User: The target is a Flavobacteriales D-glycero-beta-D-manno-heptose 1-phosphate adenylyltransferase: MSNAKIISLSQAEMDAEHWKSNGKTVVFTNGVFDIMHKGHCQYLKEASKMGDRLIIGLNSDASVKRLGKGDKRPINDQDARAFVLSCLYFIDAIVVFDQDTPLEIIQVIKPNILVKGGDYYESETDKSSDKYIVGSDIVKEEGGKVRTIDLVEGYSTTSIIEKMKNG
My starting design is an 86-residue minibinder: SIEEIFEAVANADPSQRRRLAREVYDAAYEARMQRGRGEISDEEYELMFGTLYYLYQHLKTDDEEAARRYLEAARYYLELLRRLRQ

Predicted starting complex, target first:
Amino acid sequence: MSNAKIISLSQAEMDAEHWKSNGKTVVFTNGVFDIMHKGHCQYLKEASKMGDRLIIGLNSDASVKRLGKGDKRPINDQDARAFVLSCLYFIDAIVVFDQDTPLEIIQVIKPNILVKGGDYYESETDKSSDKYIVGSDIVKEEGGKVRTIDLVEGYSTTSIIEKMKNG
Amino acid sequence: SIEEIFEAVANADPSQRRRLAREVYDAAYEARMQRGRGEISDEEYELMFGTLYYLYQHLKTDDEEAARRYLEAARYYLELLRRLRQ
């Protein structure tokens, strides 16, 4: 049953097209989601409440390695990270991507709502800005919306790792 | 059956496209569930999905040239599926 949510981009394309043609609002967000914690779950649950279906773009292990978070990251491999996400009842689909950004997924799925963390700007149009949300121009051109969700303070993979080292 | 769905799509008139797209989607979703339950192999699933994906694209496009190519692709996967099931 959990494998039914972890799907190829082509499968997600069909799902998204089907859902939208039936009047469903498709929400998309992306991330590494390494060591899952309360902050991840609150963020994802809030994202799911913005529409009827939630699709997650999940960085592959290779993609994470290029982000420069350290030699030991990700802590959990992509199969484990995807499996943990699939256990959340409000996630409908998970697509693993190898690229540096989820741009291809956004281009194919064309979600109704694109969600990022609150340290990005929903209205940012300067693609060189570190506040720019990748794919936001595509979503807006297709008549969709871009939203942010405030991050829960005190929860991060980094902080969890530090607590484990100091305990 | 997947053969019946293929024939219906191949012979569809424009008024049938929305209904058939729903039937194609439902078949693809069921194949995904069958693979998840271990009822079909990964190979059988991939050939079924290839068939259904290209039937779906055929029904959704307004580009006549693309529509012909999609139907040809779907036929190719269906033929491979028939060989696998022998």
Where do they meet?

Expert: The binder's second and third helices lie against the target's N-terminal loop and the helix from S10 to N22, where hydrophobic M14 sits among acidic E13, D15 and E17. All structures and outcomes here are computed predictions, not measurements.

User: In binder helix 3, Y56 packs against target M14 and E17, Q57 grazes E13, and K60 grazes E17 and S21. Would ordering Y56F+Q57K+K60M give me a better binder?

Expert: Yes, a better one is predicted. F56 keeps the tyrosine's contacts, K57 forms a salt bridge with target E13, and M60 rests against E17. Charge pairing and added packing plausibly help, though their shares are unknown. This becomes the parent sequence.

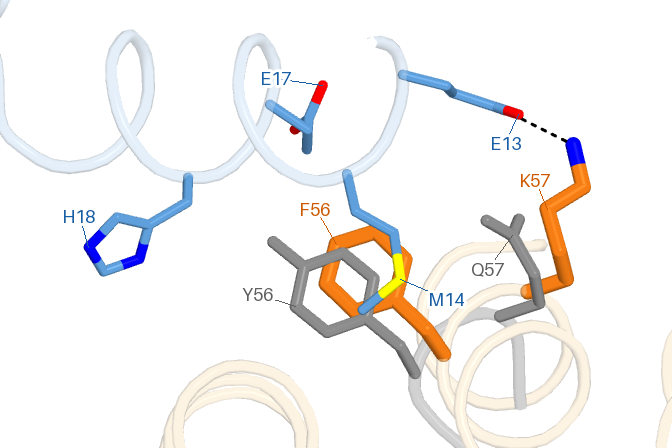
Y56F and Q57K beside target E13, M14, E17 and H18, with old side chains gray, new ones orange and target residues blue. The close-ups each come from a single predicted structure, whose polar contacts are dashed; some don't hold up in repeat predictions, and the text doesn't count them.

User: Binder V24, in helix 2, only brushes target M14, while K57 pairs with E13. If the parent sequence acquires V24A+K57M, which way would binding move?

Expert: Sharply downward, the prediction says. A24 still brushes M14, and M57 touches E13 but cannot pair with its charge. The missing salt bridge is a likely cause, although V24A may contribute.

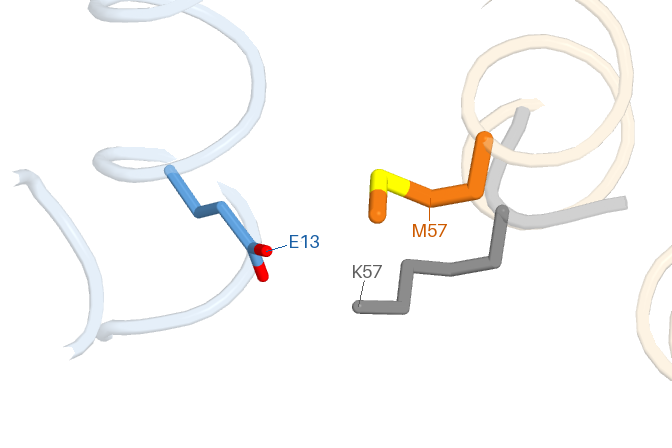
K57M beside target E13.

User: What's the verdict on K57E+M60H, replacing the partners of target E13 and E17?

Expert: Unfavourable, with far weaker predicted binding. No reliable pose emerges, so new contacts cannot be described. A glutamate facing this acidic patch would probably be repelled.

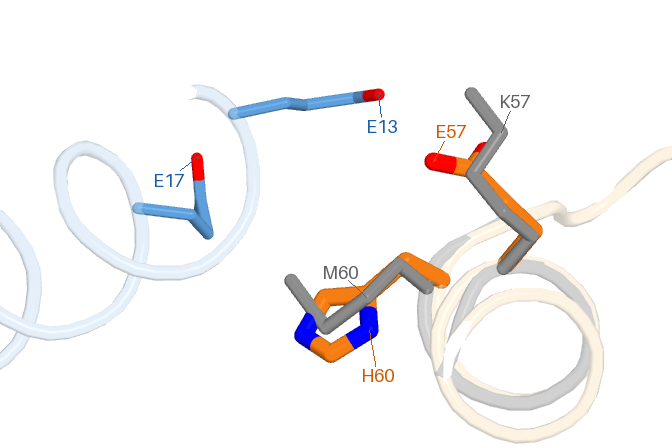
M60H and K57E overlaid near target E13 and E17.

User: G36 in binder helix 2 grazes target M1 and S2, and F49 in helix 3 covers S10, Q11 and M14. Can G36T+F49G be regarded as beneficial?

Expert: No, it is predicted to be inconsequential, so the parent sequence stays. G49 has no stable contact, T36 skims target M1 through A4, and binder R32 gains packing against A4. Either the ring matters less than it appears to, or the other changes compensate.

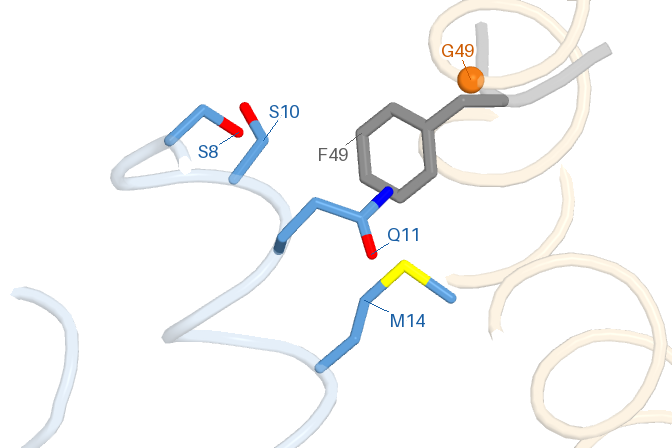
F49G beside target S8, S10, Q11 and M14.

User: Binder R22, in helix 2, lightly touches target H18 and N22, and Y45, in helix 3, hydrogen-bonds to Q11. Is R22Q+Y45F tolerated without loss of affinity?

Expert: Yes, and predicted affinity even improves. Q22 remains peripheral, F45 packs against target Q11, and binder G36 gains a backbone-to-backbone hydrogen bond with S2, though Y53 leaves M14. A snugger fit at the target's N-terminus may explain it. Both replacements join the parent sequence.

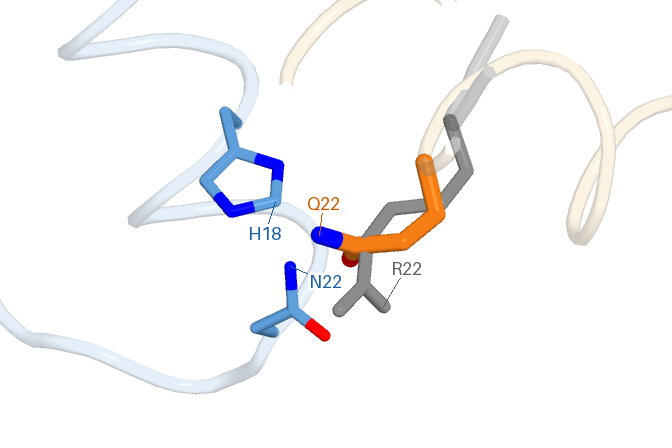
R22Q beside target H18 and N22.

User: A28, in binder helix 2, sits against target M14, and F56 now spans M14, E17 and H18. Would A28D+F56M make a better binder?

Expert: No, a far worse one is predicted. D28 still touches M14 but brings negative charge close to target D15, and M56 reaches only M14. Binder Y25 loses M14 and its hydrogen bond to D15, bonding to W19 instead. Repulsion and reduced coverage could both be responsible.

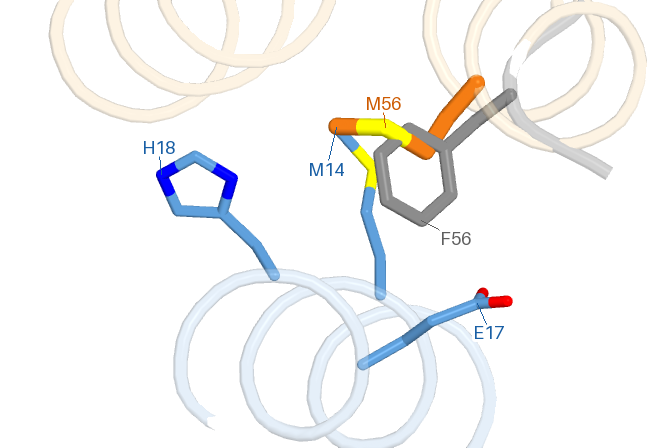
F56M beside target M14, E17 and H18.

User: In binder helix 3, F49 covers target S10, Q11 and M14, L52 grazes M14, and F56 spans M14, E17 and H18. Where would F49L+L52P+F56R move binding?

Expert: Steeply downward, by prediction. R56 gains a salt bridge with target E17 and touches H18, but leaves M14, while L49 keeps only Q11. P52 still grazes M14, yet proline tends to disrupt helices. The new charge pair apparently cannot offset these changes.

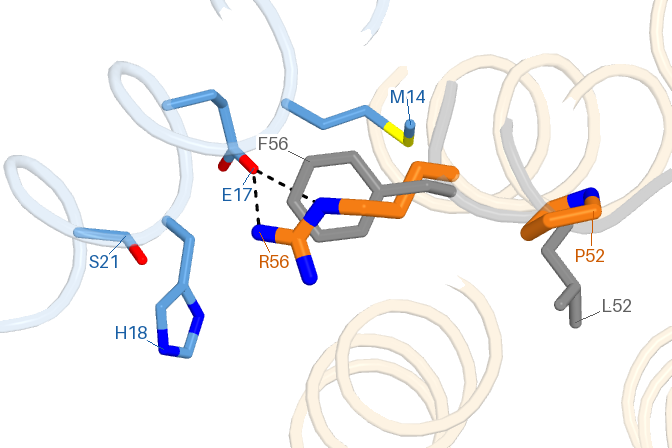
F56R and L52P beside target M14, E17, H18 and S21.

User: M33, in binder helix 2, packs against target A4, and K57 pairs with E13. What's the verdict on M33Q+K57Q?

Expert: Strongly unfavourable for predicted binding. The binder adopts a different pose, with Q33 making no lasting contact and Q57 hydrogen-bonding to target Q11. The lysine's charge may help hold the original orientation, though M33Q could matter too.

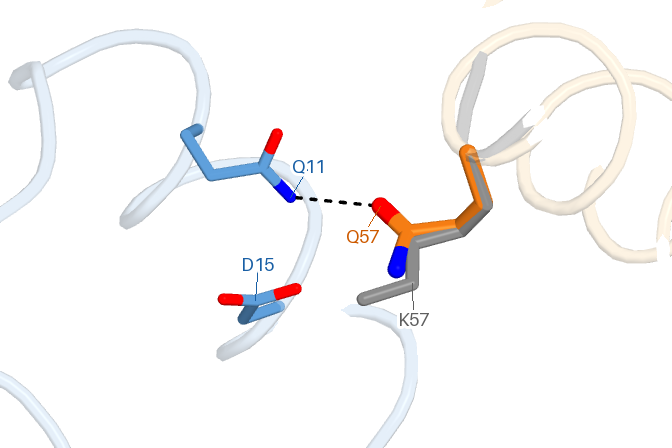
K57Q near target Q11 and D15, with the binders overlaid.

User: Binder Y25 lies on target M14, D15 and H18, hydrogen-bonding to D15. A28 touches M14, and F45 touches Q11. Is Y25L+A28Y+F45T beneficial?

Expert: No, it is predicted to be detrimental. Y28 packs against target M14 and D15 and hydrogen-bonds to D15 and the Q11 backbone, while L25 lies on M14, E17 and H18. However, the pose shifts, T45 disengages, and contacts with target S2, A4 and I7 are lost. The new tyrosine's bonds seem insufficient to repay that.

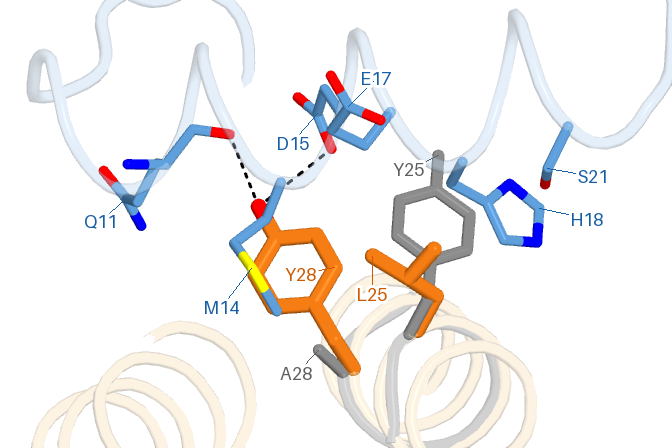
Y25L and A28Y near target Q11, M14, D15, E17, H18 and S21, with the binders overlaid.

User: Binder G36 has its backbone bond with target S2. Y53, in helix 3, packs against S10 and E13 and hydrogen-bonds to E13. Is G36V+Y53F tolerated without losing affinity?

Expert: Yes, and computed affinity rises. V36 packs against target M1, N3 and A4, while binder M33 loses A4. F53 keeps S10 and E13 and reaches M14. The added nonpolar packing probably outweighs the two lost hydrogen bonds, though neither replacement is tested alone. This is the new parent sequence.

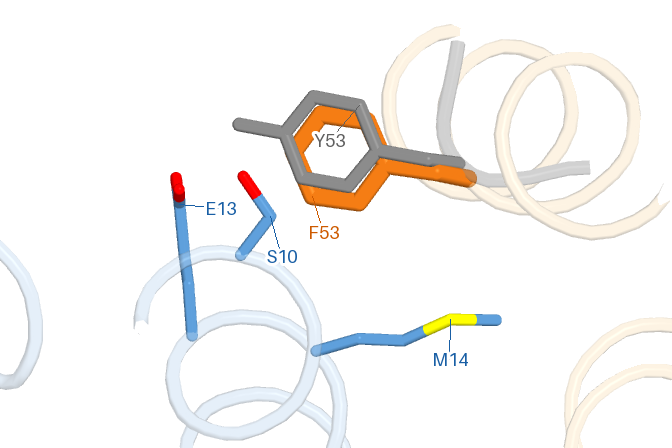
Y53F beside target S10, E13 and M14.

User: Binder Y25 contacts target M14, D15 and H18, and M60 rests on E17. Would ordering Y25Q+M60K get me a better binder?

Expert: No, the prediction is much worse. The pose shifts, with Q25 hydrogen-bonding to target S21 and the E17 backbone, and binder R32 leaving A4 and I7. K60 finds no steady partner despite the acids nearby. Losing the tyrosine's ring and its bond to D15 may let helix 2 slide.

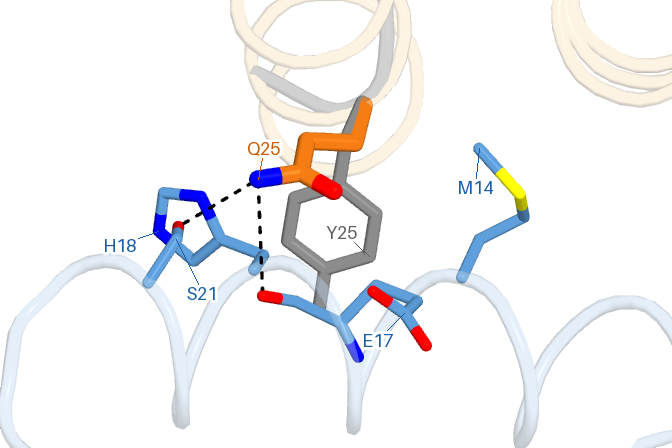
Y25Q near target M14, E17, H18 and S21, with the binders overlaid.

User: Binder V24 grazes target M14. R32, also in helix 2, packs against M1, A4 and I7, hydrogen-bonds to the A4 backbone and forms a salt bridge with D15. Which way would V24T+R32E send binding?

Expert: Far downward, most likely. T24 still grazes M14, but E32 trades all the arginine's contacts for a hydrogen bond to target Q11, and binder F45 loses Q11. Reversing the charge beside D15 is the probable cause.

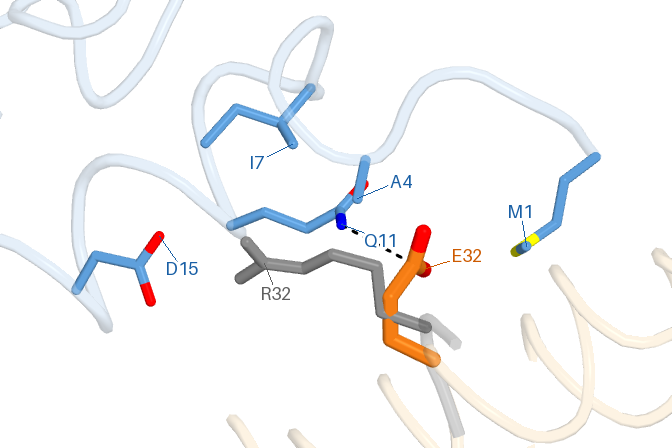
R32E beside target M1, A4, I7, Q11 and D15.

User: Binder R18, in helix 2, has no stable target contact, and V24 only brushes M14. What's the verdict on R18K+V24T?

Expert: Neutral, with predicted binding essentially unchanged. K18 stays clear of the target, and T24 still brushes M14. The parent sequence stands, and the tolerance of V24T points to R32E as the damaging replacement in the previous variant.

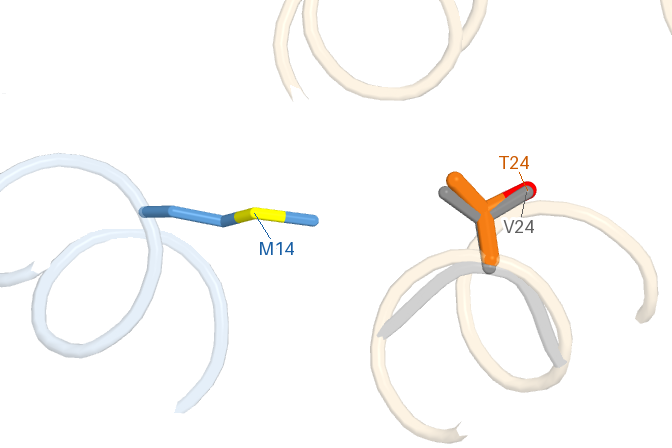
V24T beside target M14.

User: Binder Y25 packs against target M14, D15 and H18 and bonds to D15, while Y29, a turn along, skims A4. Can Y25V+Y29K be considered beneficial?

Expert: No, it is predicted to be very detrimental. V25 keeps target M14 and H18 but loses D15, which K29 barely reaches, and binder V36 loses A4. Valine probably lacks the reach and hydroxyl this site favors, although Y29K may share the blame.

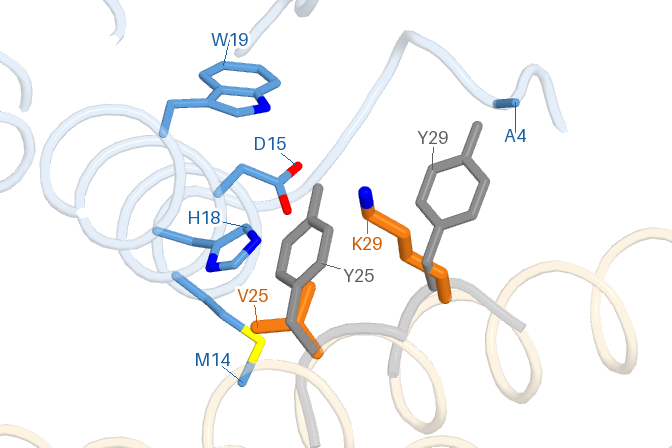
Y25V and Y29K beside target A4, M14, D15, H18 and W19.

User: Binder R32 links the target's N-terminal loop and D15, F49 covers S10, Q11 and M14, and K57 now pairs with both E13 and E17. Is R32M+F49E+K57P tolerated?

Expert: No, much of the predicted affinity is lost, and there is no dependable pose. Removing both positive anchors, adding an acid and placing proline in a helix could each contribute.

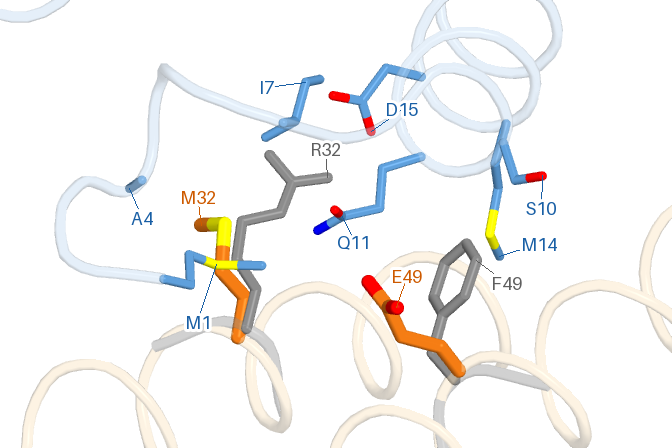
R32M and F49E overlaid near target M1, A4, I7, S10, Q11, M14 and D15.

User: R35, in binder helix 2, just reaches target M1, and L52 grazes M14. Would R35V+L52Y be a better binder?

Expert: No, an equivalent one is predicted, so neither replacement is kept. V35 has no lasting contact, and Y52 only grazes M14 despite its size. Both positions seem too peripheral for these replacements to matter.

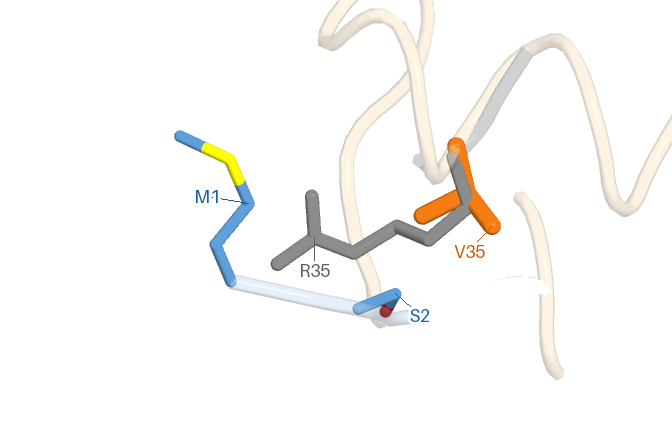
R35V beside target M1 and S2.

User: Binder R18 has no steady target contact, F45 packs against target M1 and Q11, and F56 against M14, E17 and H18. If the parent sequence acquires R18E+F45V+F56H, where does binding go?

Expert: A long way down, according to the prediction. H56 keeps the ring's contacts and adds hydrogen bonds to target E17 and H18. But V45 joins E18 in making no stable contact, binder Y25 loses M14 and its bond to D15, and F53 loses S10. Lost aromatic packing plausibly outweighs the polar gains.

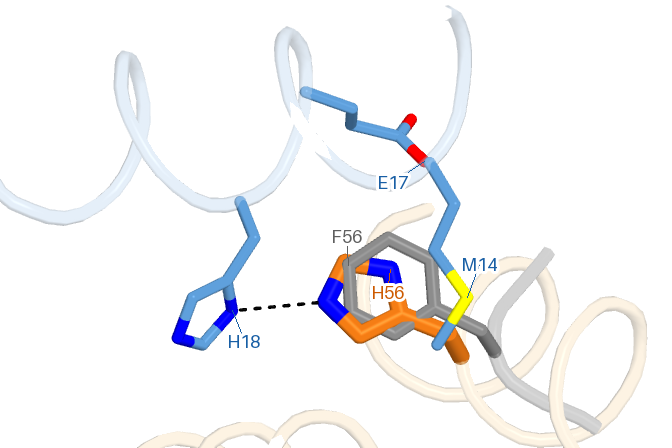
F56H beside target M14, E17 and H18.

User: Which design comes out best overall?

Expert: The one carrying R22Q+G36V+Y45F+Y53F+Y56F+Q57K+K60M. It has a confidently modelled interface and is predicted to bind far better than the start.
Its sequence is: SIEEIFEAVANADPSQRRRLAQEVYDAAYEARMQRVRGEISDEEFELMFGTLFYLFKHLMTDDEEAARRYLEAARYYLELLRRLRQ

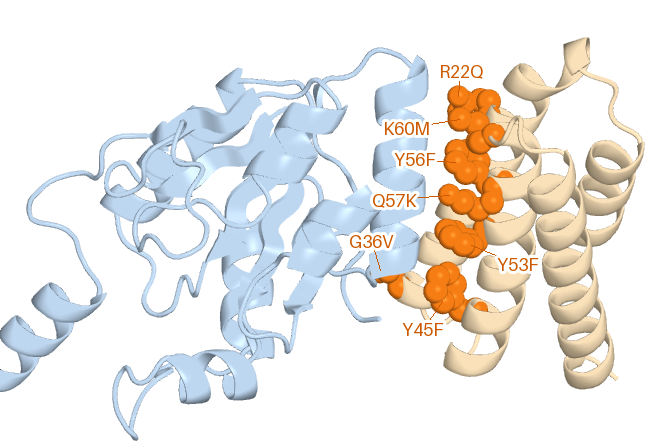
The final complex, with the target pale blue, the binder pale orange and side chains that differ from the start as orange spheres.

User: What does this target want from a binder?

Expert: The predictions favor aromatic packing around target M14, flanked by positive charges. Binder R32 pairs with target D15 and grips the N-terminal loop, while K57 pairs with E13 and E17. Between them, Y25 supplies a ring and a hydroxyl for D15, and F53 and F56 cover M14 alongside small A28. Nonpolar V36 and F45 meet the target's N-terminus and Q11, and M60 rests on E17. F49 also touches M14 but may be dispensable, and binder positions 18, 24, 35 and 52 accept some substitutions.

The predictions disfavor acids at binder positions 28, 32 and 57, loss of the charge at 57, prolines in helix 3, and smaller or more polar substitutes for Y25, F45 and F56, even when they add hydrogen bonds. Because replacements come in groups, these single-position preferences remain inferences.